# Reworking a nanobody against a bacterial oxidoreductase

The target was an NAD(P)-dependent oxidoreductase of the short-chain dehydrogenase/reductase (SDR) family, from Enterobacteriaceae; the sequence used may be just one domain. The site comprised a helix face, the loop and strand following it, and parts of neighbouring helices.

Target sequence: MKLDLTGKVAVVSGSTSGIGQGIAAGLAKAGATVVVVGRKQRGVDDSMAAIATQTPTASLRGVVADLSTEDGVAALIAAVPT

Starting nanobody (VHH): QVQLQESGGGSVQPGGSLTLSCAASGYTSNIIFMGWFRQAPGKENEGVAAIFSSNGKTTYADSVKGRFTISRDNAKDTVYLRMNSLKPEDTAIYYCASLNRLYNYYDYKQYWGQGTQVTVSS

Computed backbone of the complex, before any changes:
Amino acid sequence: MKLDLTGKVAVVSGSTSGIGQGIAAGLAKAGATVVVVGRKQRGVDDSMAAIATQTPTASLRGVVADLSTEDGVAALIAAVPT
Amino acid sequence: QVQLQESGGGSVQPGGSLTLSCAASGYTSNIIFMGWFRQAPGKENEGVAAIFSSNGKTTYADSVKGRFTISRDNAKDTVYLRMNSLKPEDTAIYYCASLNRLYNYYDYKQYWGQGTQVTVSS
């Protein structure tokens, strides 16, 4: 199956591992911008690296935010590309 | 804003060894990982090995585990790929790559070297 997700945005958790990271990498390979969100910068960076090592050409964005809070959700919304 | 320069490619016979190096220059403080990708004729670009800046963790493609070793010289922002027991299927252009967090802290960007040819033939 060949997908073209150019211009689409996928939001994934920075604690995602295994199958979730593979799915995120597949979406990025199809052209989606992948936004990784997590509570800690290191978790976001590690997830980014895991995705990028699987997908050589990727549009990636990372957000350190706590999505259980209104401020965290606002930070994510602000970081999502338009 | 980061430049990557590979070296060490060449031709070897099956079973031989090569060591690739990649020097990063420019704005290197936000490198998340450095690593190697390769592209063989008619195949997709694939990840070979990477070393993560946060904890020094290394990853390898299954096809190279036990034969290739990635290492890093932190003082010079240089990574090395030691390739042992080379096989004809390792023939490819090898690219150094980095993932960097940009100034705005939301964007991440991959930077690529020019590539170095590795040829393994009898």
């Amino acid at each position: 199956m060949k997908l073209d997700l150019t211009g689409k945005v996928a939001v994934v958790s920075g604690s995602t591992s295994g199958i979730g990271q593979g799915i995120a990498a597949g979406l990025a390979k199809a052209g989606a911008t992948v936004v990784v969100v997590g509570r800690k910068q290191r978790g976001v960076d590690d997830s980014m690296a895991a995705i990028a090592t699987q997908t050589p050409t990727a549009s990636l964005r990372g957000v350190v935010a706590d999505l259980s809070t209104e401020d965290g959700v606002a930070a994510l919304i602000a970081a999502v590309p338009t | 804003q980061v430049q990557l320069q590979e070296s060490g490619g060449g031709s070897v016979q099956p079973g031989g060894s090569l060591t690739l190096s990649c020097a990063a220059s420019g704005y290197t403080s936000n490198i998340i990982f450095m690593g190697w990708f390769r592209q063989a004729p008619g195949k997709e670009n694939e990840g070979v090995a990477a070393i993560f800046s946060s904890n020094g963790k290394t990853t390898y493609a299954d096809s190279v585990k036990g034969r290739f070793t990635i290492s890093r010289d932190n003082a010079k922002d240089t990574v090395y790929l030691r390739m042992n027991s080379l096989k004809p299927e390792d023939t490819a252009i090898y690219y150094c790559a980095s993932l960097n967090r940009l100034y705005n802290y939301y964007d991440y960007k991959q930077y690529w070297g020019q590539g170095t040819q590795v040829t393994v033939s009898s």

Every structure and binding effect described here was computed, not measured. Numbering is sequential along each chain, with no antibody scheme, and residues belong to the binder unless labelled as the target's.

At the start, I32 and F33 in CDR1, F52 in CDR2, and L99 and R101 in CDR3 lay along the target's helix between Q41 and T53. Further along CDR3, Y106, D107 and Y108 met the target's strand at L60 to G62, while Q110 and several framework residues surrounded target P56. Each round was compared with the best design so far, called the working design.

## 1. Y108→R + Q110→Y

For the binder in complex with the target, Y108→R + Q110→Y was predicted to reduce affinity. Y108 had hydrogen-bonded to target Q41 and D45 and rested against target M48, while Q110 had bonded to the backbone of target A52 and P56. The variant could not be placed reliably, and neither replacement could be blamed alone.

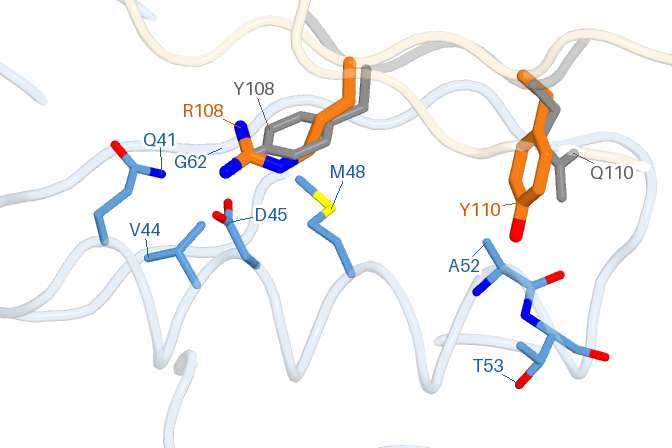
Y108→R + Q110→Y laid onto the earlier pose, with old side chains in gray, new ones in orange, and target residues including Q41, D45, M48 and A52 in blue. These views use one predicted model apiece and draw its polar contacts as dashes; the text counts only contacts that most of the models share.

## 2. I32→V + F52→Y + K109→Y

The I32→V + F52→Y + K109→Y form was predicted to grip the target more tightly, and it became the working design. Y52 kept the contact with target A49, reached target D46 and hydrogen-bonded to the backbone of target A50. Nearby, S54 settled against target R42.

V32 touched target D45 as isoleucine had, and position 109 in CDR3 made no lasting contact before or after. The added hydroxyl at 52 was a plausible source of the gain, though it was not tested alone.

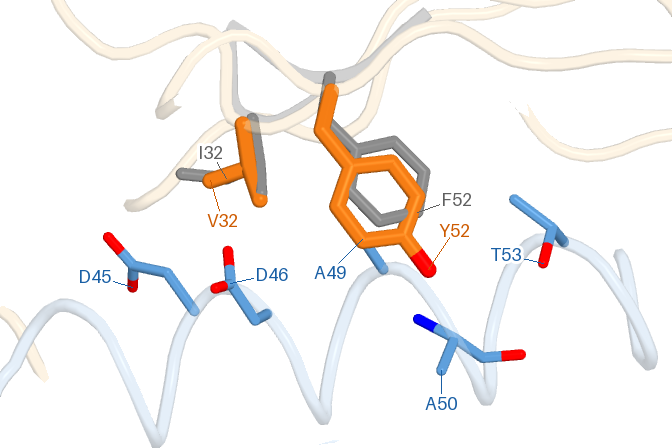
F52→Y and I32→V beside target D45, D46, A49 and A50.

## 3. Y106→F

The computed outcome of Y106→F for engagement of the target was essentially no change, so tyrosine stayed. Phenylalanine gave up contact with target R61 but kept the packing against target V63 and A79 and the main-chain hydrogen bond to target G62. The hydroxyl therefore appeared dispensable here.

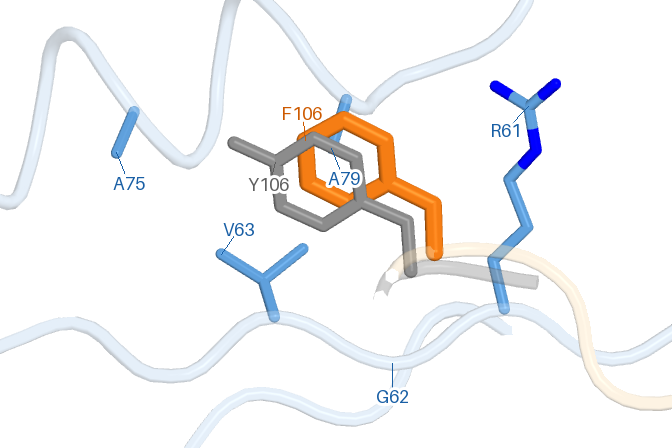
Y106→F with target R61, G62, V63 and A79.

## 4. Y52→H

Against the working design, Y52→H was predicted to bind more weakly. Histidine still touched target D46 and A49 and formed a hydrogen bond to the aspartate, but lost the bond to the backbone of target A50. S54 also lost target R42 and D46, and F33 lost target T53, suggesting that the smaller ring supported its neighbours less well.

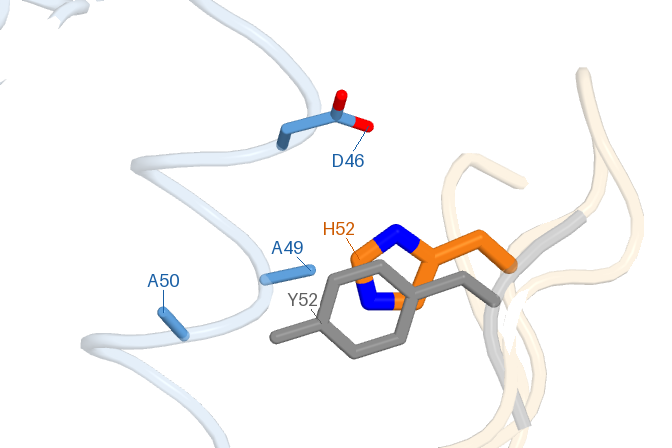
Y52→H with target D46, A49 and A50.

## 5. Y108→N

Y108→N was a strongly affinity-reducing change in the predictions. Tyrosine had combined packing against target M48 with hydrogen bonds to target Q41 and D45. No dependable pose emerged for the variant, but asparagine was probably too short and polar to do both jobs.

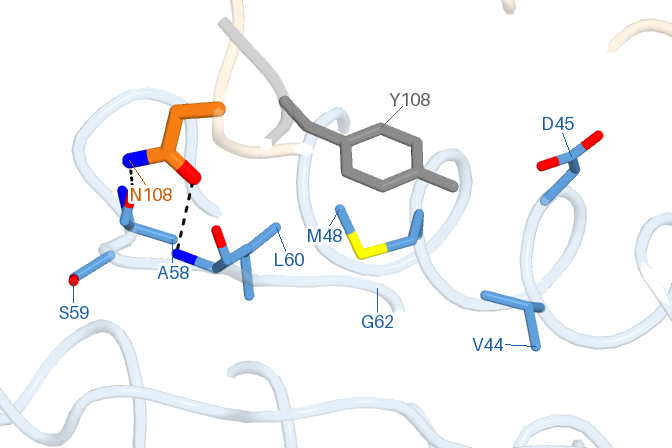
Y108→N near target D45, M48, L60 and G62.

## 6. L99→S + D107→S + Q110→L

The L99→S + D107→S + Q110→L form was expected to hold the target far less tightly. L99 had covered target M48 and A52, D107 had formed a salt bridge with target R61, and Q110 had only grazed target A52 and P56. The new arrangement was uncertain. Serine offers neither hydrophobic bulk nor charge, so either loss could have mattered, as could the leucine at 110.

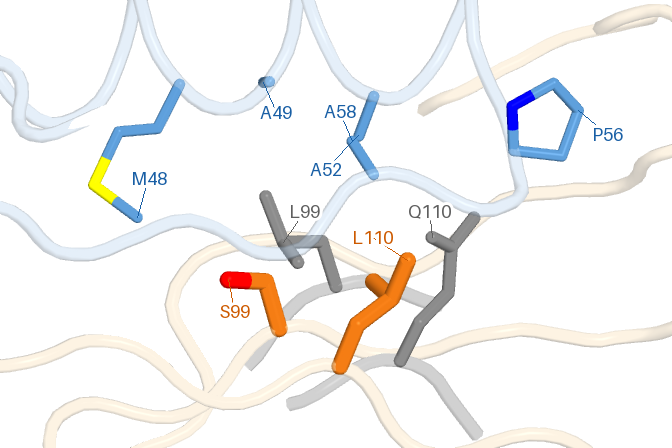
Q110→L and L99→S near target M48, A52 and P56.

## 7. F33→W + Y52→F + Y106→F

For F33→W + Y52→F + Y106→F, the predicted outcome was a large loss of binding, with no trustworthy placement. Since Y106→F alone had been neutral, suspicion fell on the helix contacts. Tryptophan may have crowded target A49, A52 and T53, where F33 had sat, while F52 lacked a hydroxyl to offer the backbone of target A50.

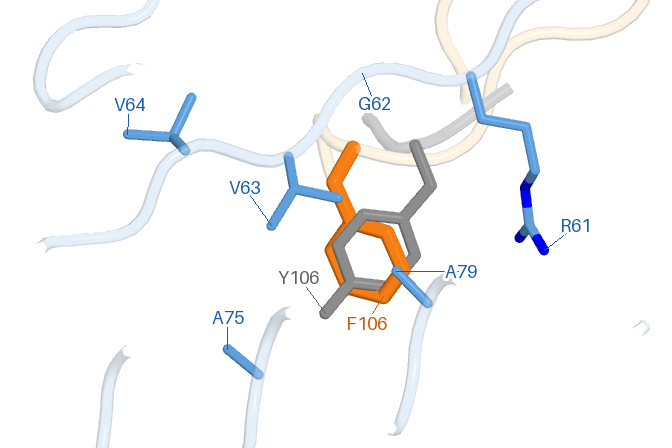
The Y106→F replacement near target R61, G62, V63 and A79.

## 8. L99→R + D107→E

L99→R + D107→E versus the working design came out far weaker in predicted binding, and its contacts could not be assigned. Arginine put a charge where leucine had met the nonpolar target M48 and A52, which was probably costly. Glutamate kept the charge at 107, but its extra length may have disturbed the salt bridge to target R61.

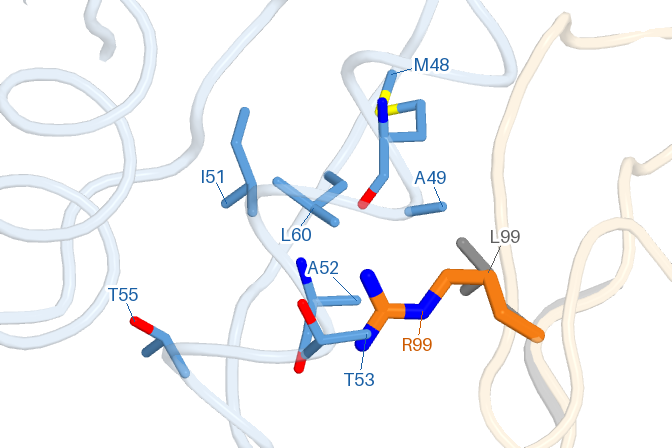
L99→R laid onto the earlier pose, near target M48, A49, A52 and L60.

## 9. F33→I + Y108→F

In the modelled complex, F33→I + Y108→F reduced affinity sharply and left the pose in doubt. Isoleucine removed the ring lying on target A49, A52 and T53. Phenylalanine kept a ring at 108 but had no hydroxyl for target Q41 and D45. This round could not separate those effects.

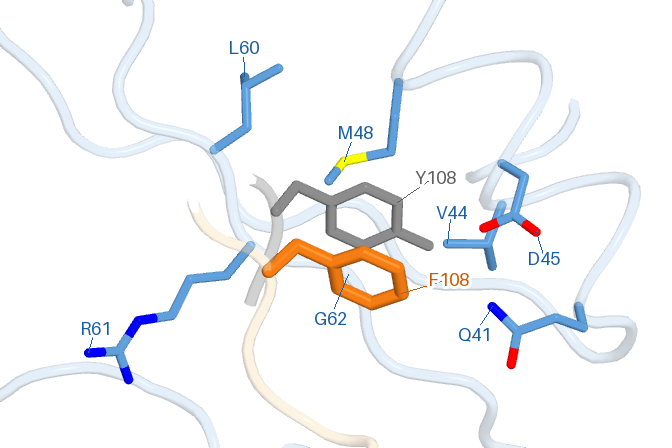
Y108→F among target Q41, D45, M48 and R61.

## 10. N55→E

The N55→E form was predicted to grip about as tightly as the working design and was not kept. In CDR2, N55 had merely brushed target R42, whereas glutamate packed against it and made a salt bridge. The cost of stripping water from the charges may have cancelled their attraction.

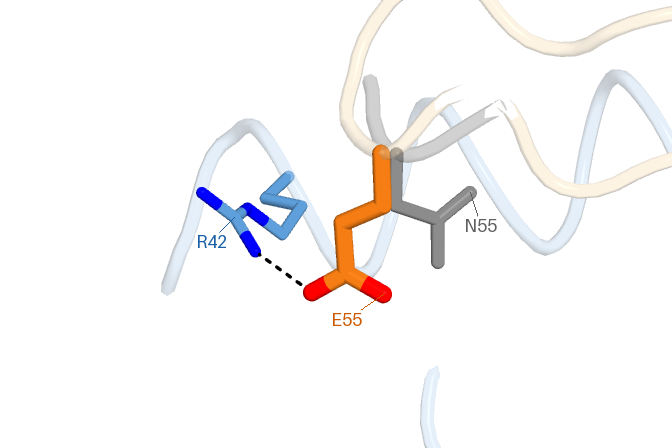
N55→E beside target R42.

## 11. Y103→L + Y105→S

The outcome of Y103→L + Y105→S was an improvement in predicted binding, and both replacements were carried forward. Y105 had skimmed target Q41 and G62, while Y103 and both new CDR3 residues had no persistent target contact, so direct contacts did not explain the gain. Y106 newly reached target A78, hinting that the loop had settled differently.

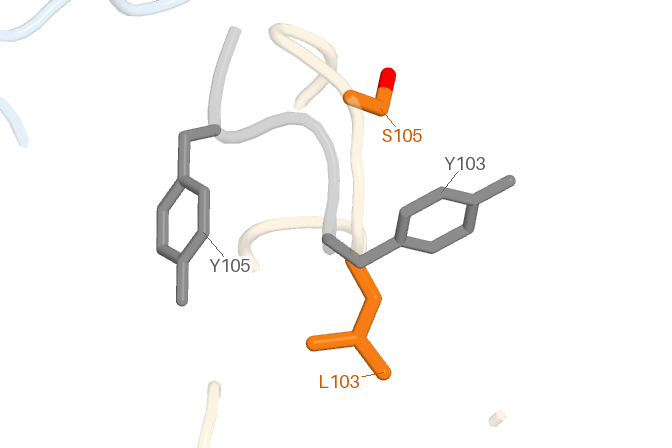
Y105→S and Y103→L, with the old binder laid onto the new pose and no target residue close enough to draw.

## 12. Y106→Q

Compared with the working design, Y106→Q was computed to bind far more weakly. Glutamine retained contact with target R61 and the backbone bond to target G62, but lost target V63, A78 and A79. Y108 also lost its backbone bond to target L60. Given that phenylalanine had been tolerated, this nonpolar patch seemed to need the broad surface of a ring.

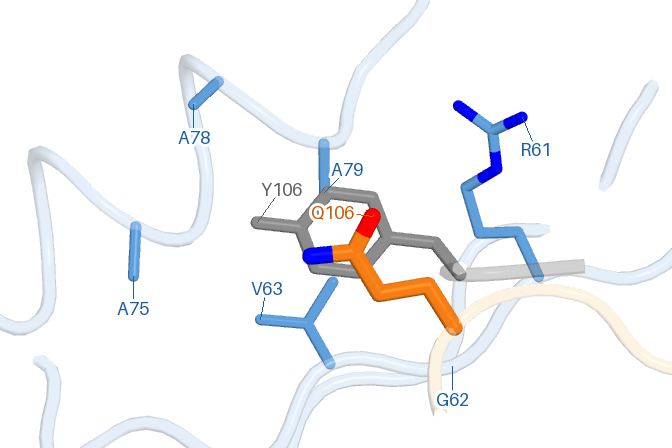
Y106→Q with target R61, G62, V63, A78 and A79.

## 13. A50→V + L99→K

The A50→V + L99→K variant greatly reduced predicted affinity and gave no credible pose. The binder's A50, in CDR2, had scarcely reached target T53, and valine added bulk there. Lysine, like arginine earlier, put a charge at the position facing target M48 and A52. That fitted a hydrophobic preference at 99 without ruling out harm from the valine.

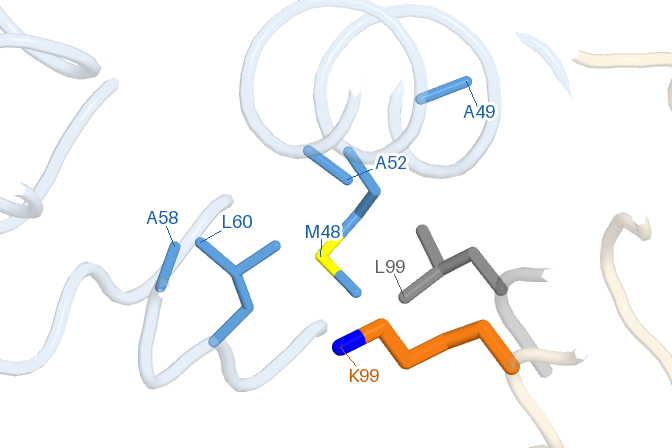
L99→K near target M48, A49, A52 and L60.

## 14. F33→Y + Q110→M

The F33→Y + Q110→M form was modelled as holding the target about as tightly, so the working design stood. Y33 kept target A49 and hydrogen-bonded to target T53 but lost target A52. M110 lay against target A52 and P56, which glutamine had only grazed. Elsewhere, N45 lost target P56 and Y52 lost its bond to target A50, so gains and losses may have balanced.

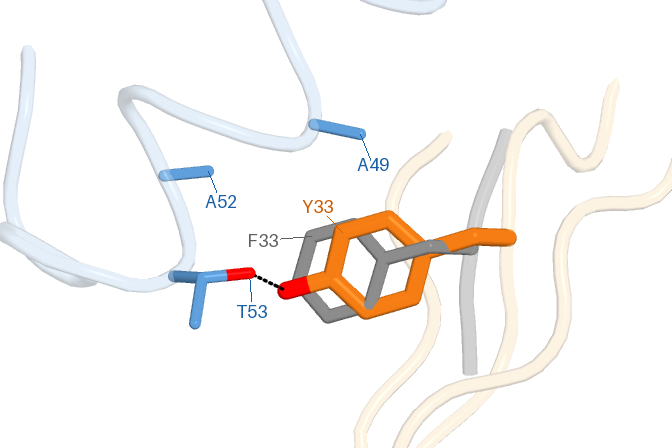
F33→Y with target A49, A52 and T53.

## 15. V32→Q + Y106→F + Y108→F

For engagement of the target, V32→Q + Y106→F + Y108→F brought a large predicted loss, with the geometry unresolved. Glutamine replaced a compact side chain lying on target D45 and A49, and Y106→F had been neutral earlier. Sharing Y108→F with round 9 cast suspicion on the missing hydrogen bonds to target Q41 and D45, though neither round isolated that replacement.

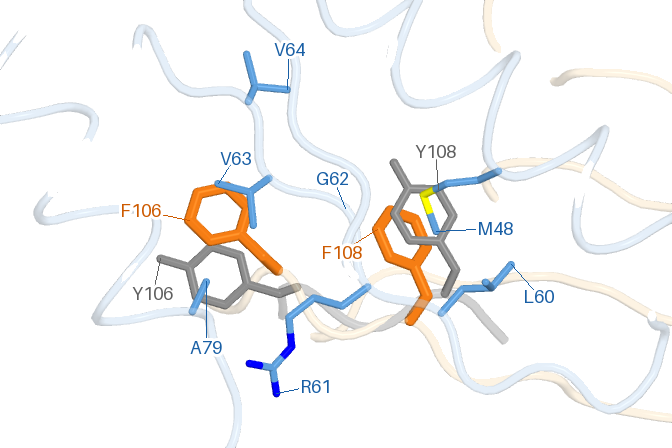
Y108→F and Y106→F near target M48, R61, G62, V63 and A79.

## 16. S54→G + Y106→R + D107→W

S54→G + Y106→R + D107→W was predicted to bind far more weakly than the working design and could not be positioned with confidence. Glycine removed the side chain that had met target R42 and D46, and tryptophan removed the charge paired with target R61. Arginine at 106 probably suited neither that positive neighbour nor the nonpolar target V63, A78 and A79.

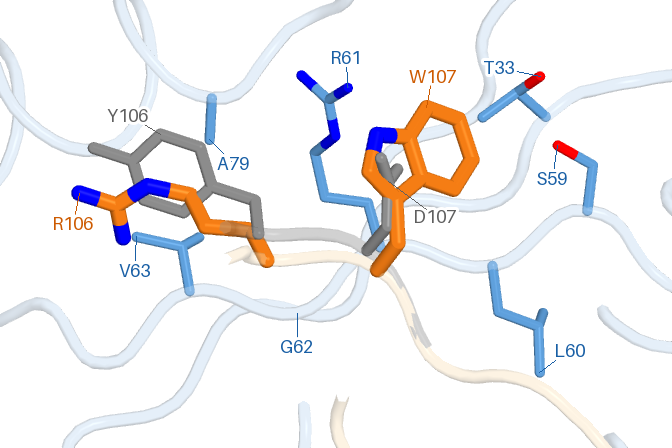
Y106→R and D107→W near target L60, R61, V63 and A79.

## 17. F33→V

F33→V was a roughly affinity-neutral change in the computed complex and was not adopted. Valine kept target A49 and T53 but lost target A52. Meanwhile, F37 gained target T55 and Q110 bonded to the backbone of target A52, perhaps compensating. A ring at 33 thus seemed unnecessary, pointing further towards Y108→F as the trouble in round 9.

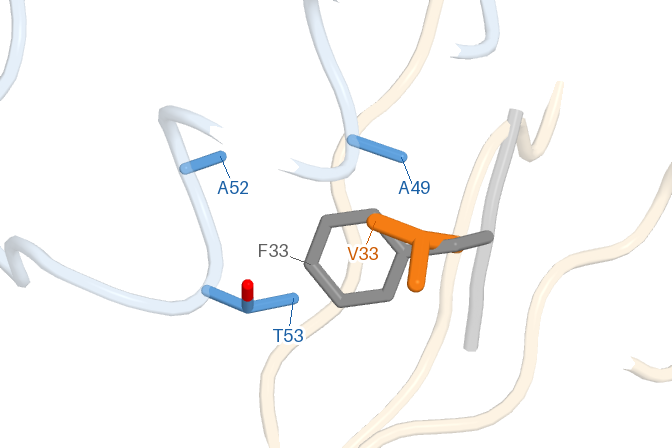
F33→V with target A49, A52 and T53.

## 18. Y106→E

The Y106→E form was predicted to grip much less tightly. Glutamate held on to target A79 and the backbone bond with target G62, but lost target R61, V63 and A78. As with glutamine, main-chain pairing apparently could not make up for lost packing, and no salt bridge to target R61 appeared.

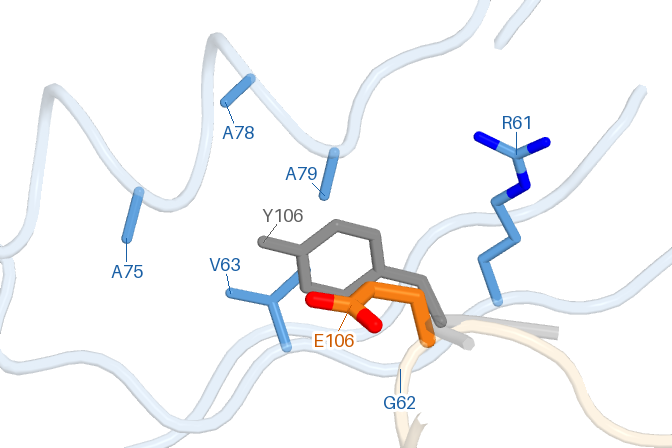
Y106→E with target R61, G62, V63, A78 and A79.

## 19. Q110→M

The computed outcome of Q110→M was improved binding, and it entered the working design. Methionine turned glancing contact with target A52 and P56 into steady packing, although N45 lost touch with that proline. A flexible, nonpolar side chain plausibly suited this surface better than an amide. The same replacement had brought no net gain in round 14, suggesting that F33→Y had offset it.

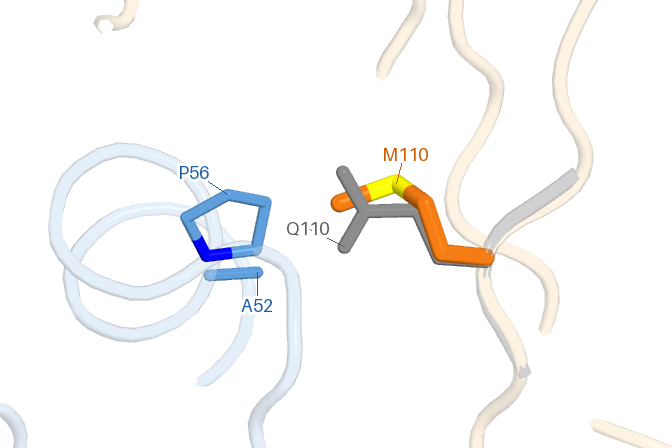
Q110→M against target A52 and P56.

## What this target wants from a binder

The best design overall carried I32→V + F52→Y + Y103→L + Y105→S + K109→Y + Q110→M. It was predicted to bind far better than the starting nanobody, with moderate confidence in the modelled interface.

Final sequence: QVQLQESGGGSVQPGGSLTLSCAASGYTSNIVFMGWFRQAPGKENEGVAAIYSSNGKTTYADSVKGRFTISRDNAKDTVYLRMNSLKPEDTAIYYCASLNRLLNSYDYYMYWGQGTQVTVSS

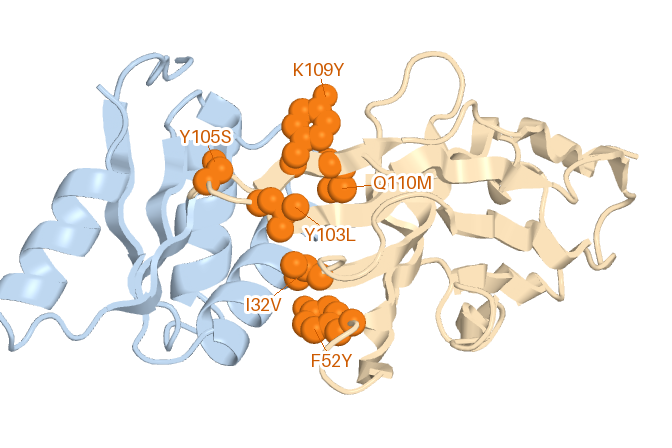
The whole final complex, with the target in pale blue, the binder in pale orange, and side chains that differ from the start as orange spheres.

Above all, the predictions favoured a CDR3 that paired with the target's strand through the backbone at 106 and 108. Position 106 did best with an aromatic ring, tyrosine or phenylalanine, over target V63 and A79. Position 108 favoured tyrosine, which could cover target M48 while bonding to target Q41 and D45.

Along the helix and loop, the favoured side chains were leucine at 99 against target M48 and A52, methionine at 110 against target A52 and P56, and tyrosine rather than histidine at 52. Position 33 accepted valine as well as phenylalanine. Salt bridges from D107, R101 and E44 to target R61, D45 and K29, respectively, persisted in the final design, as did framework packing by F37 and W112, but none was tested separately.

The predictions argued against glutamine or glutamate at 106 and asparagine at 108. Less directly, through combined replacements, they disfavoured polar or charged residues at 99, changes to D107 and removal of the Y108 hydroxyl. An extra salt bridge to target R42 offered no clear predicted benefit, whereas closer nonpolar packing beside target P56 did.